# Side-chain substitutions in a minibinder against an Anaerolinea DUF123 protein

The target is a DUF123 domain-containing protein from Anaerolinea thermolimosa.

Target sequence: MVEFTPATGEARSVNLRGASIGFSGSDTVSNFPSTRGTYVLLLDLDADRVLQMGRLGKFYFPRGGYFYVGSARGRGGLHARLMHHLRSPIAPHWHIDWFRQAARVIGIWWGETPDRAECDWVRILLNFKDVQVLHPGAGASDCIRGCPAHLLFSGKMEGQPSWRRLFEEFCAQLPDLDLYCWGDYCP

Starting binder sequence: QIRPGSRRGNARQLRRLLRQYERLHRELDRYVEARGGEVAADDPEFQALKDELDDLRDQIIEVEARM

The predicted pose of the binder on its target:
């Protein structure tokens, strides 16, 4: 007789020192702080698609993993912004909301910071092997020199072990910031 | 006065916030365009416009979560 069904994962935010923010159990409710910060969404697109991106038009997206980099600097902080990204995008207003209608959020990297850091984080991610910009301007209207887009193609697929290694490498590039990982691909 | 959090008040507030967001987004686009698409990361007007857009985005998110 086999009556055991193991839990497949618990969603919580952890850092590389073993500190955690969150609660036991796998659900979309989390303890993201209401302070300012910057974050990376990990997204999985399970098939090649042509997607509408708000007013930009239709664009081709290959199957694979994606990074979206954003900052939570409004009154709701990381909590409000990240919870929005975890809810179903019923009424898309931003490019990422349109993309999330097809791609699933599989993880989040985040850190509290008073600085607007998203372009710096994009530059770090673009130095990773195979990470590239497919559609300049995707993910924000705030393009500046050296910050071409906030939606990046990583090529990696859900379930590949390299996501956890990438978080470790990402943290190594930001040693003065305490970074947390949420989702199934955390160390 | 309309009570905060009412369904009718939320819908009216959402429409106002979306219009504000669109206007401000166009202002940011014009600011960047006037500078050839190149704005310094620490440009104070760019930072102020971006922060205001971020705050409007959070207000829109908050109102929609109540509806």
């Amino acid at each position: 007789m086999v009556e055991f069904t193991p839990a497949t994962g618990e969603a919580r935010s952890v850092n590389l020192r073993g500190a955690s923010i969150g609660f036991s159990g796998s659900d979309t409710v989390s303890n993201f702080p209401s302070t300012r910060g910057t974050y990376v969404l990990l997204l999985d697109l399970d098939a090649d698609r042509v997607l509408q991106m708000g007013r930009l038009g239709k664009f081709y997206f290959p199957r694979g993993g994606y990074f979206y980099v954003g900052s939570a600097r409004g009154r709701g902080g990381l909590h409000a912004r990240l919870m929005h990204h975890l809810r179903s995008p019923i009424a898309p207003h931003w490019h990422i909301d349109w993309f999330r209608q097809a791609a699933r959020v599989i993880g989040i990297w985040w850190g509290e910071t008073p600085d607007r850091a998203e372009c710096d984080w994009v530059r770090i991610l673009l130095n990773f092997k195979d990470v590239q910009v497919l559609h300049p301007g995707a993910g924000a209207s705030d393009c500046i020199r050296g910050c071409p887009a906030h939606l990046l193609f990583s090529g990696k697929m859900e379930g590949q072990p390299s996501w956890r290694r990438l978080f470790e490498e990402f943290c190594a590039q930001l040693p003065d910031l305490d970074l947390y990982c949420w989702g199934d691909y955390c160390p | 006065q309309i009570r905060p959090g009412s369904r009718r008040g939320n819908a009216r507030q959402l429409r106002r916030l979306l219009r504000q967001y669109e206007r401000l987004h166009r202002e940011l686009d014009r600011y960047v365009e006037a500078r050839g698409g190149e704005v310094a990361a620490d440009d104070p007007e760019f930072q102020a416009l971006k922060d205001e857009l971020d705050d409007l985005r959070d207000q829109i998110i908050e109102v929609e979560a109540r509806m």

All structures and binding effects here come from computed models of the complex, not from measurements.

## Design 1: Q47Y and D55H

On the binder's second helix, Gln47 grazes target Arg116, while Asp55 forms a salt bridge and a backbone hydrogen bond with target Arg75. Predicted affinity falls sharply compared with the start. No reliable binding arrangement emerges. Removing an acid beside an arginine may hurt, but the bulky tyrosine could also be responsible.

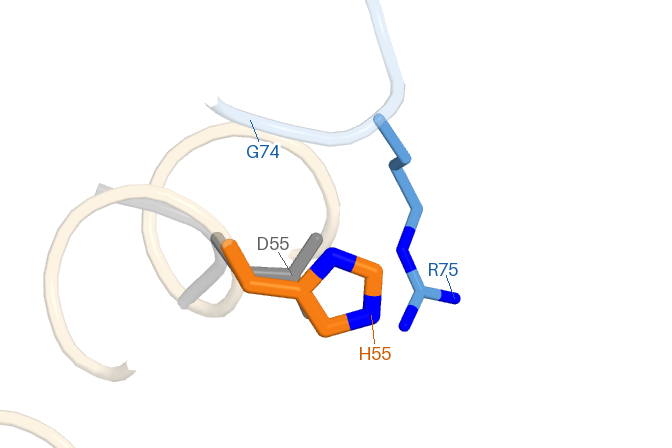
D55H overlaid on the earlier pose near Gly74 and Arg75, with the old side chain gray, the new one orange and target residues blue. These views use one predicted model apiece and draw its polar contacts as dashes; a bond that most other predictions lack is treated as absent in the text.

## Design 2: D54L and R57I

Binder Asp54 pairs with target Arg116 and contacts Arg73 and Arg81. Binder Arg57 lies against target Trp94 and the like-charged Arg81. This design underperforms badly in silico, and its placement is uncertain. Leucine cannot balance the surrounding positive charge, a plausible cause, though the isoleucine may contribute.

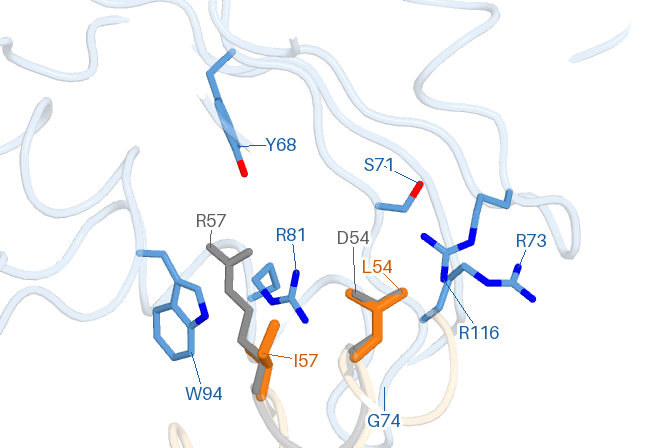
D54L and R57I overlaid on the earlier pose, near target Arg73, Arg81, Trp94 and Arg116.

## Design 3: D29H and R57Y

Asp29, on the binder's first helix, only brushes target Ser141, and Arg57 still sits against target Arg81 and Trp94. The pair comes out ahead in the prediction and becomes the running best.

His29 hydrogen-bonds to the Ser141 backbone. Tyr57 keeps both of arginine's partners, probably with less repulsion from Arg81. Binder Asp54 gains a salt bridge to target Arg73, while Asp55 loses its bridge to Arg75. Either substitution could supply the benefit.

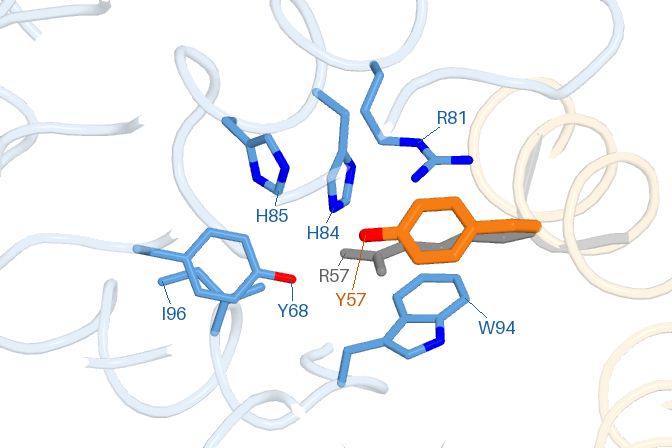
R57Y among target Arg81, His84, His85 and Trp94.

## Design 4: I60M and E64D

Near the end of the binder's second helix, Ile60 rests on target Trp94, and Glu64 hydrogen-bonds to target His93. Computed binding goes down steeply. Met60 reaches both His93 and Trp94, but Asp64 only skims the target loop around Ile90. Aspartate may be too short to anchor this end, and flexible methionine may fit less firmly than isoleucine.

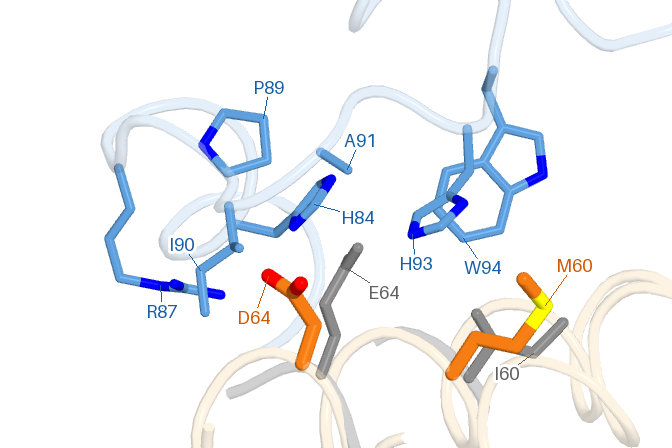
I60M and E64D near target Ile90, Ala91, His93 and Trp94.

## Design 5: E22D and K50Q

Binder Glu22 has no stable partner in the running best. Binder Lys50 forms a salt bridge with target Asp142 but also presses against the positive Arg116. Predicted affinity rises, and both substitutions carry forward.

Asp22 likewise finds no partner, while Gln50 stays against Arg116 without the charge conflict. That relief may outweigh losing the salt bridge and some neighboring hydrogen bonds, although K50Q is not tested alone.

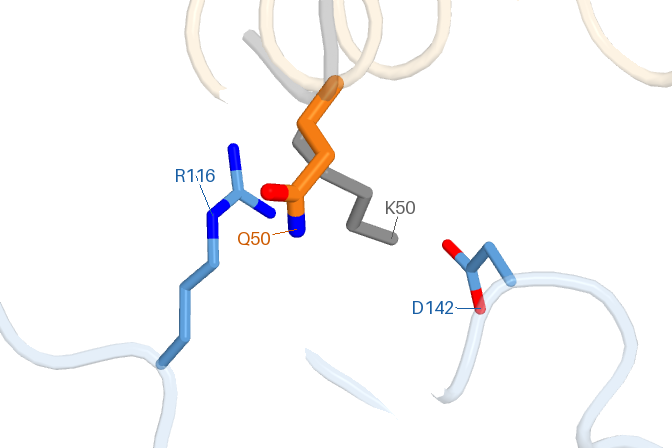
K50Q beside target Arg116 and Asp142.

## Design 6: F46Y and I61L

Binder Phe46 leans on target Ile144, and binder Ile61 nestles among target Ala80, His84 and Trp94. The design comes out far behind the running best in the prediction. Tyr46 retains Ile144, but Leu61 trades Ala80 and Trp94 for Arg81. Isoleucine's branching probably suits this niche better, though tyrosine's hydroxyl could also be costly beside a nonpolar partner.

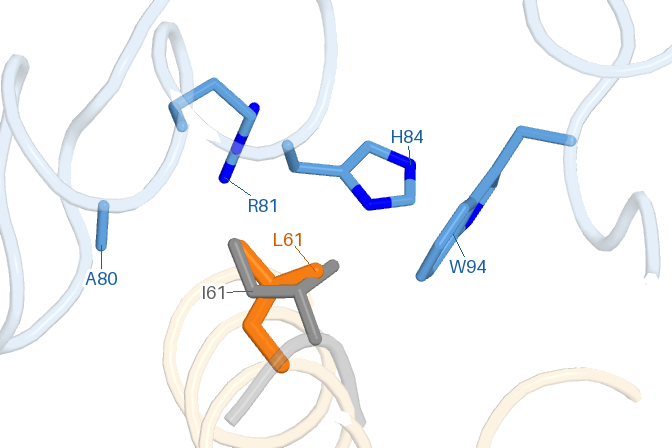
I61L among target Ala80, Arg81, His84 and Trp94.

## Design 7: D54R and D58S

Binder Asp54 pairs with target Arg116. One turn along, Asp58 pairs with target Arg81 and hydrogen-bonds to the backbone of Arg75 and Gly76. Predicted affinity falls heavily, with no dependable pose. Stripping both acids and adding a positive charge likely makes this helix a poor match for the arginine-rich surface.

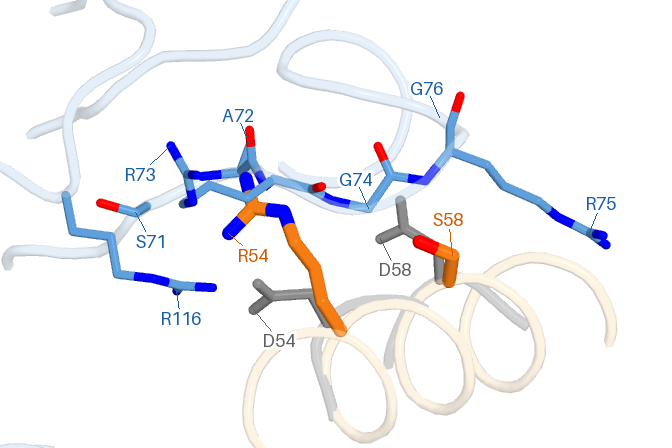
D54R and D58S overlaid on the earlier pose, near target Arg73, Gly74, Arg75, Gly76 and Arg116.

## Design 8: Y21A and I61V

Binder Tyr21 lies against target Trp94 and hydrogen-bonds to it, while Ile61 touches the same tryptophan from the other helix, along with Ala80 and His84. The variant underperforms by a wide margin in silico and cannot be placed with confidence. Shrinking both side chains presumably leaves Trp94 poorly enclosed.

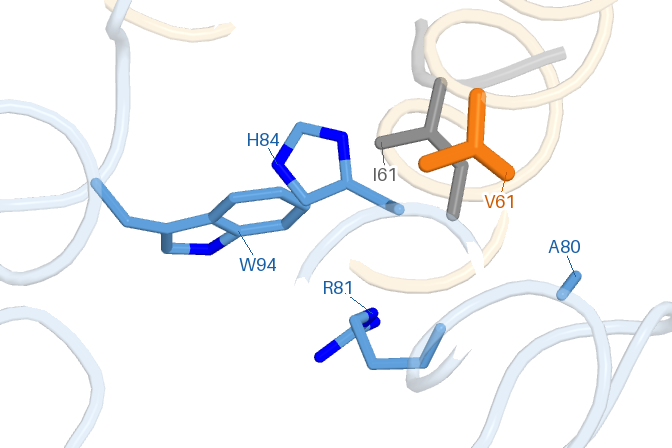
I61V near target Ala80, Arg81, His84 and Trp94.

## Design 9: L18Q and F46L

Binder Leu18 contacts target His93, and Phe46 contacts target Ile144. Computed binding goes up, making this the new running best.

Gln18 and Leu46 keep those partners. Elsewhere on the binder, Tyr21 now touches His93, Asp22 hydrogen-bonds to it, and His25 regains a bond to the target's Ser141 backbone. The first helix seems to seat better, but neither substitution can take sole credit.

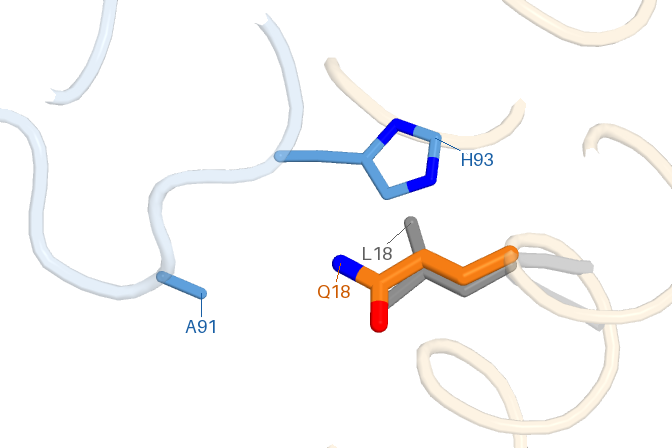
L18Q beside target Ala91 and His93.

## Design 10: R35Q and A41E

Neither Arg35 on the binder's first helix nor Ala41 in its connecting loop has a lasting target contact. Predicted affinity is essentially unchanged, so the running best stands. Glu41 forms a salt bridge with target Arg145, while Gln35 remains unengaged. A peripheral ion pair may offer little when it competes with water.

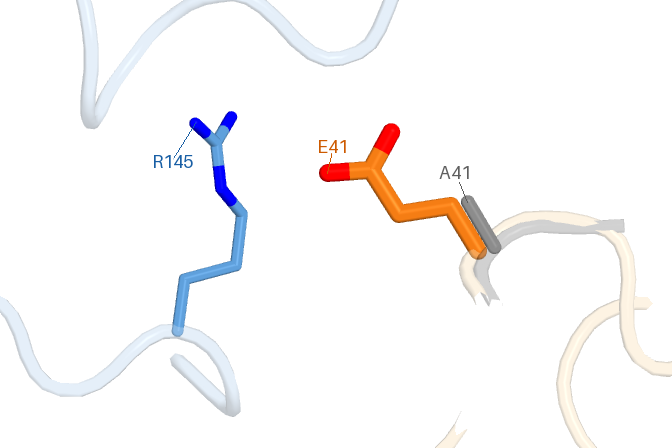
A41E beside target Arg145.

## Design 11: Q18A and Y57W

Binder Gln18 rests against target His93, and Tyr57 against target Arg81 and Trp94. This pair comes out behind in the prediction. Trp57 adds contact with His84, but Ala18 hardly reaches His93, and binder Glu64 loses its hydrogen bonds to the target backbone at Ile90 and Ala91. The larger ring may displace the helix, or alanine may simply be too small.

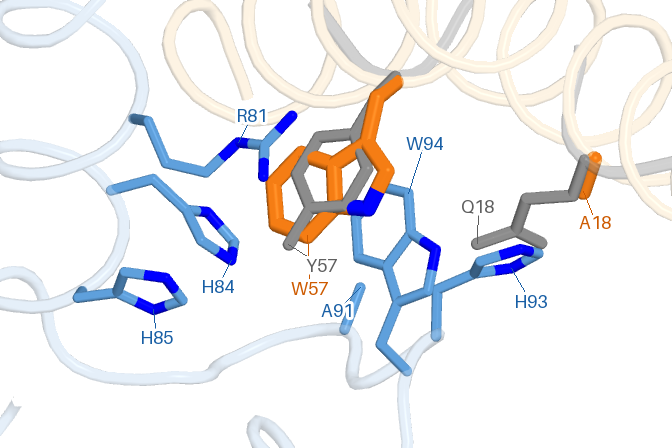
Q18A and Y57W near target Arg81, His84, His93 and Trp94.

## Design 12: Y57Q and I60L

Binder Tyr57 and Ile60 both touch target Trp94, with Tyr57 also against Arg81. Computed binding goes down dramatically. Gln57 keeps its neighbors and adds hydrogen bonds to Arg81 and Asp142, but Leu60 shifts from Trp94 to His93. Binder Asp22 and Ile61 lose their respective contacts with target His93 and Ala80. The added polar bonds apparently cannot offset the altered packing.

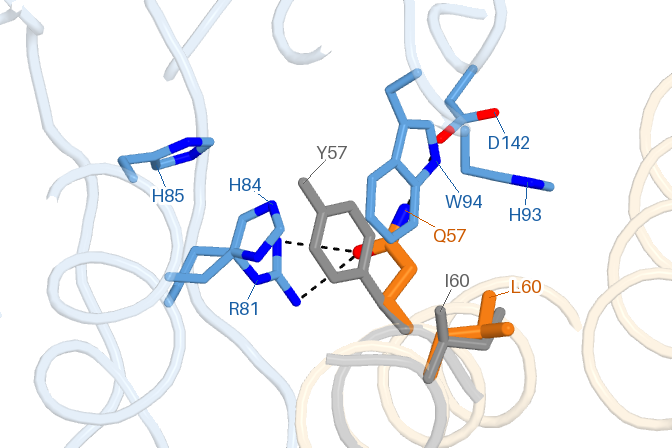
Y57Q and I60L near target Arg81, His93, Trp94 and Asp142.

## Design 13: D51I and Q59F

Binder Asp51 forms a salt bridge with target Arg116, while Gln59 only glances off target Arg75. The design holds level in silico and is not kept. Ile51 retains faint contact with Arg116, and Phe59 has no consistent partner. New hydrogen bonds from binder Gln18 and Asp55 to the target backbone may compensate, but Asp51 appears dispensable.

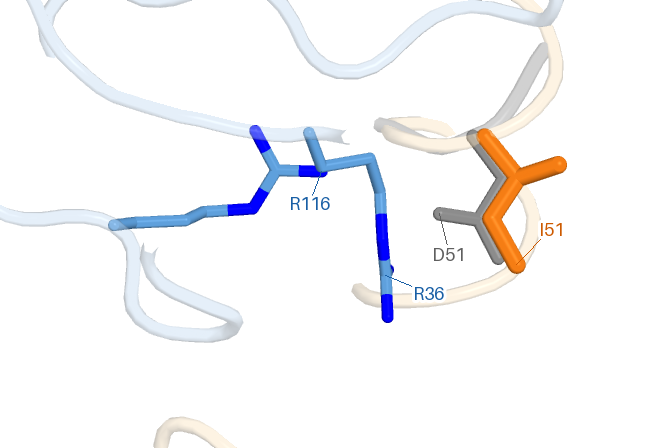
D51I near target Arg36 and Arg116.

## Design 14: H25K and D54E

Binder His25 hydrogen-bonds to target Ser141 and Asp142, and Asp54 bridges target Arg73 and Arg116. The prediction shows a near tie, leaving the running best in place. Lys25 hydrogen-bonds to Ser141 and forms a salt bridge with Asp142, while Glu54 pairs with Arg81 and Arg116. Given the leucine and arginine variants, charge seems to matter more than length at position 54.

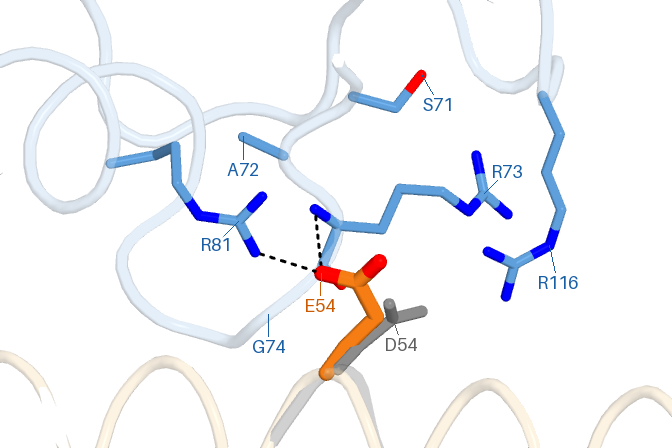
D54E among target Arg73, Arg81 and Arg116.

## Design 15: L14Q and L46M

Binder Leu14 lightly touches target Ala91, and Leu46 sits against target Ile144. Predicted affinity falls. Gln14 and Met46 keep the same partners, so the contacts do not explain the decline.

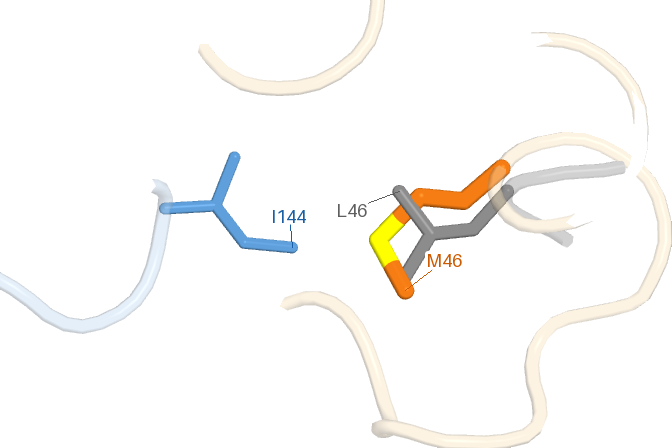
L46M beside target Ile144.

## Design 16: Q18S and D58Q

Binder Gln18 contacts target His93, while Asp58 holds the backbone of the target's Arg75 and Gly76 and pairs with Arg81. The variant underperforms in silico. Ser18 scarcely reaches His93. Gln58 still hydrogen-bonds to the loop and to Arg81, but cannot form a salt bridge. Either the lost charge or the shorter reach could account for the drop.

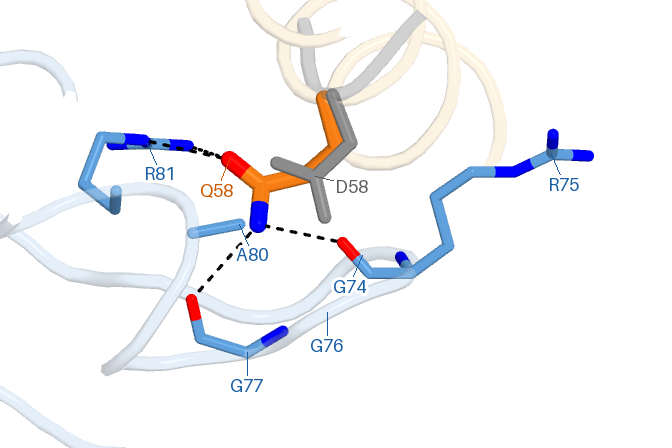
D58Q near target Gly74, Arg75, Gly76, Gly77 and Arg81.

## The overall best design

Design 9 is the overall best, carrying L18Q, E22D, D29H, F46L, K50Q and R57Y. Its modelled interface is confident, and its predicted binding is far better than the start's.

Final binder sequence: QIRPGSRRGNARQLRRLQRQYDRLHRELHRYVEARGGEVAADDPELQALQDELDDLYDQIIEVEARM

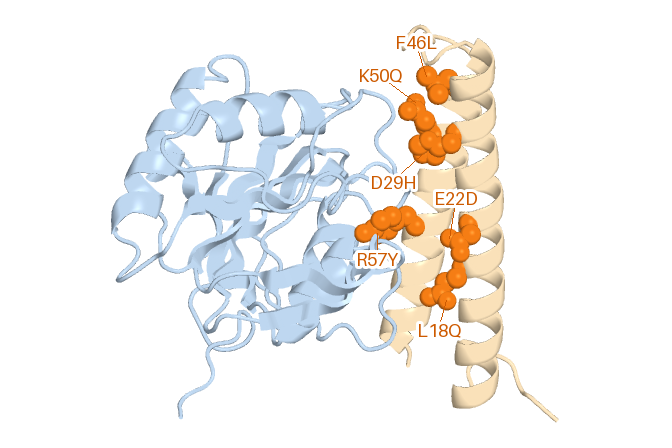
The final complex, with the target pale blue, the binder pale orange and side chains that differ from the start as orange spheres.

## What this target wants from a binder

Because the substitutions come in pairs, preferences at single positions are inferences. Around target Trp94, the predictions favor close packing by binder Tyr21, Tyr57, Ile60 and Ile61. Even conservative replacements of those isoleucines occur only in much poorer designs.

Facing the target's arginines, the models prefer an acid at binder position 54, aspartate at 58, and neutral residues at 50 and 57. At the edges, they favor Gln18 and Asp22 by target His93, a long-reaching Glu64 by the Ile90 loop, hydrogen-bonding side chains at 25 and 29 by Ser141, and Leu46 against Ile144.

The predictions argue against positive charge facing the arginine cluster, smaller side chains at 18, 21, 61 or 64, and counting on an extra peripheral salt bridge to strengthen binding.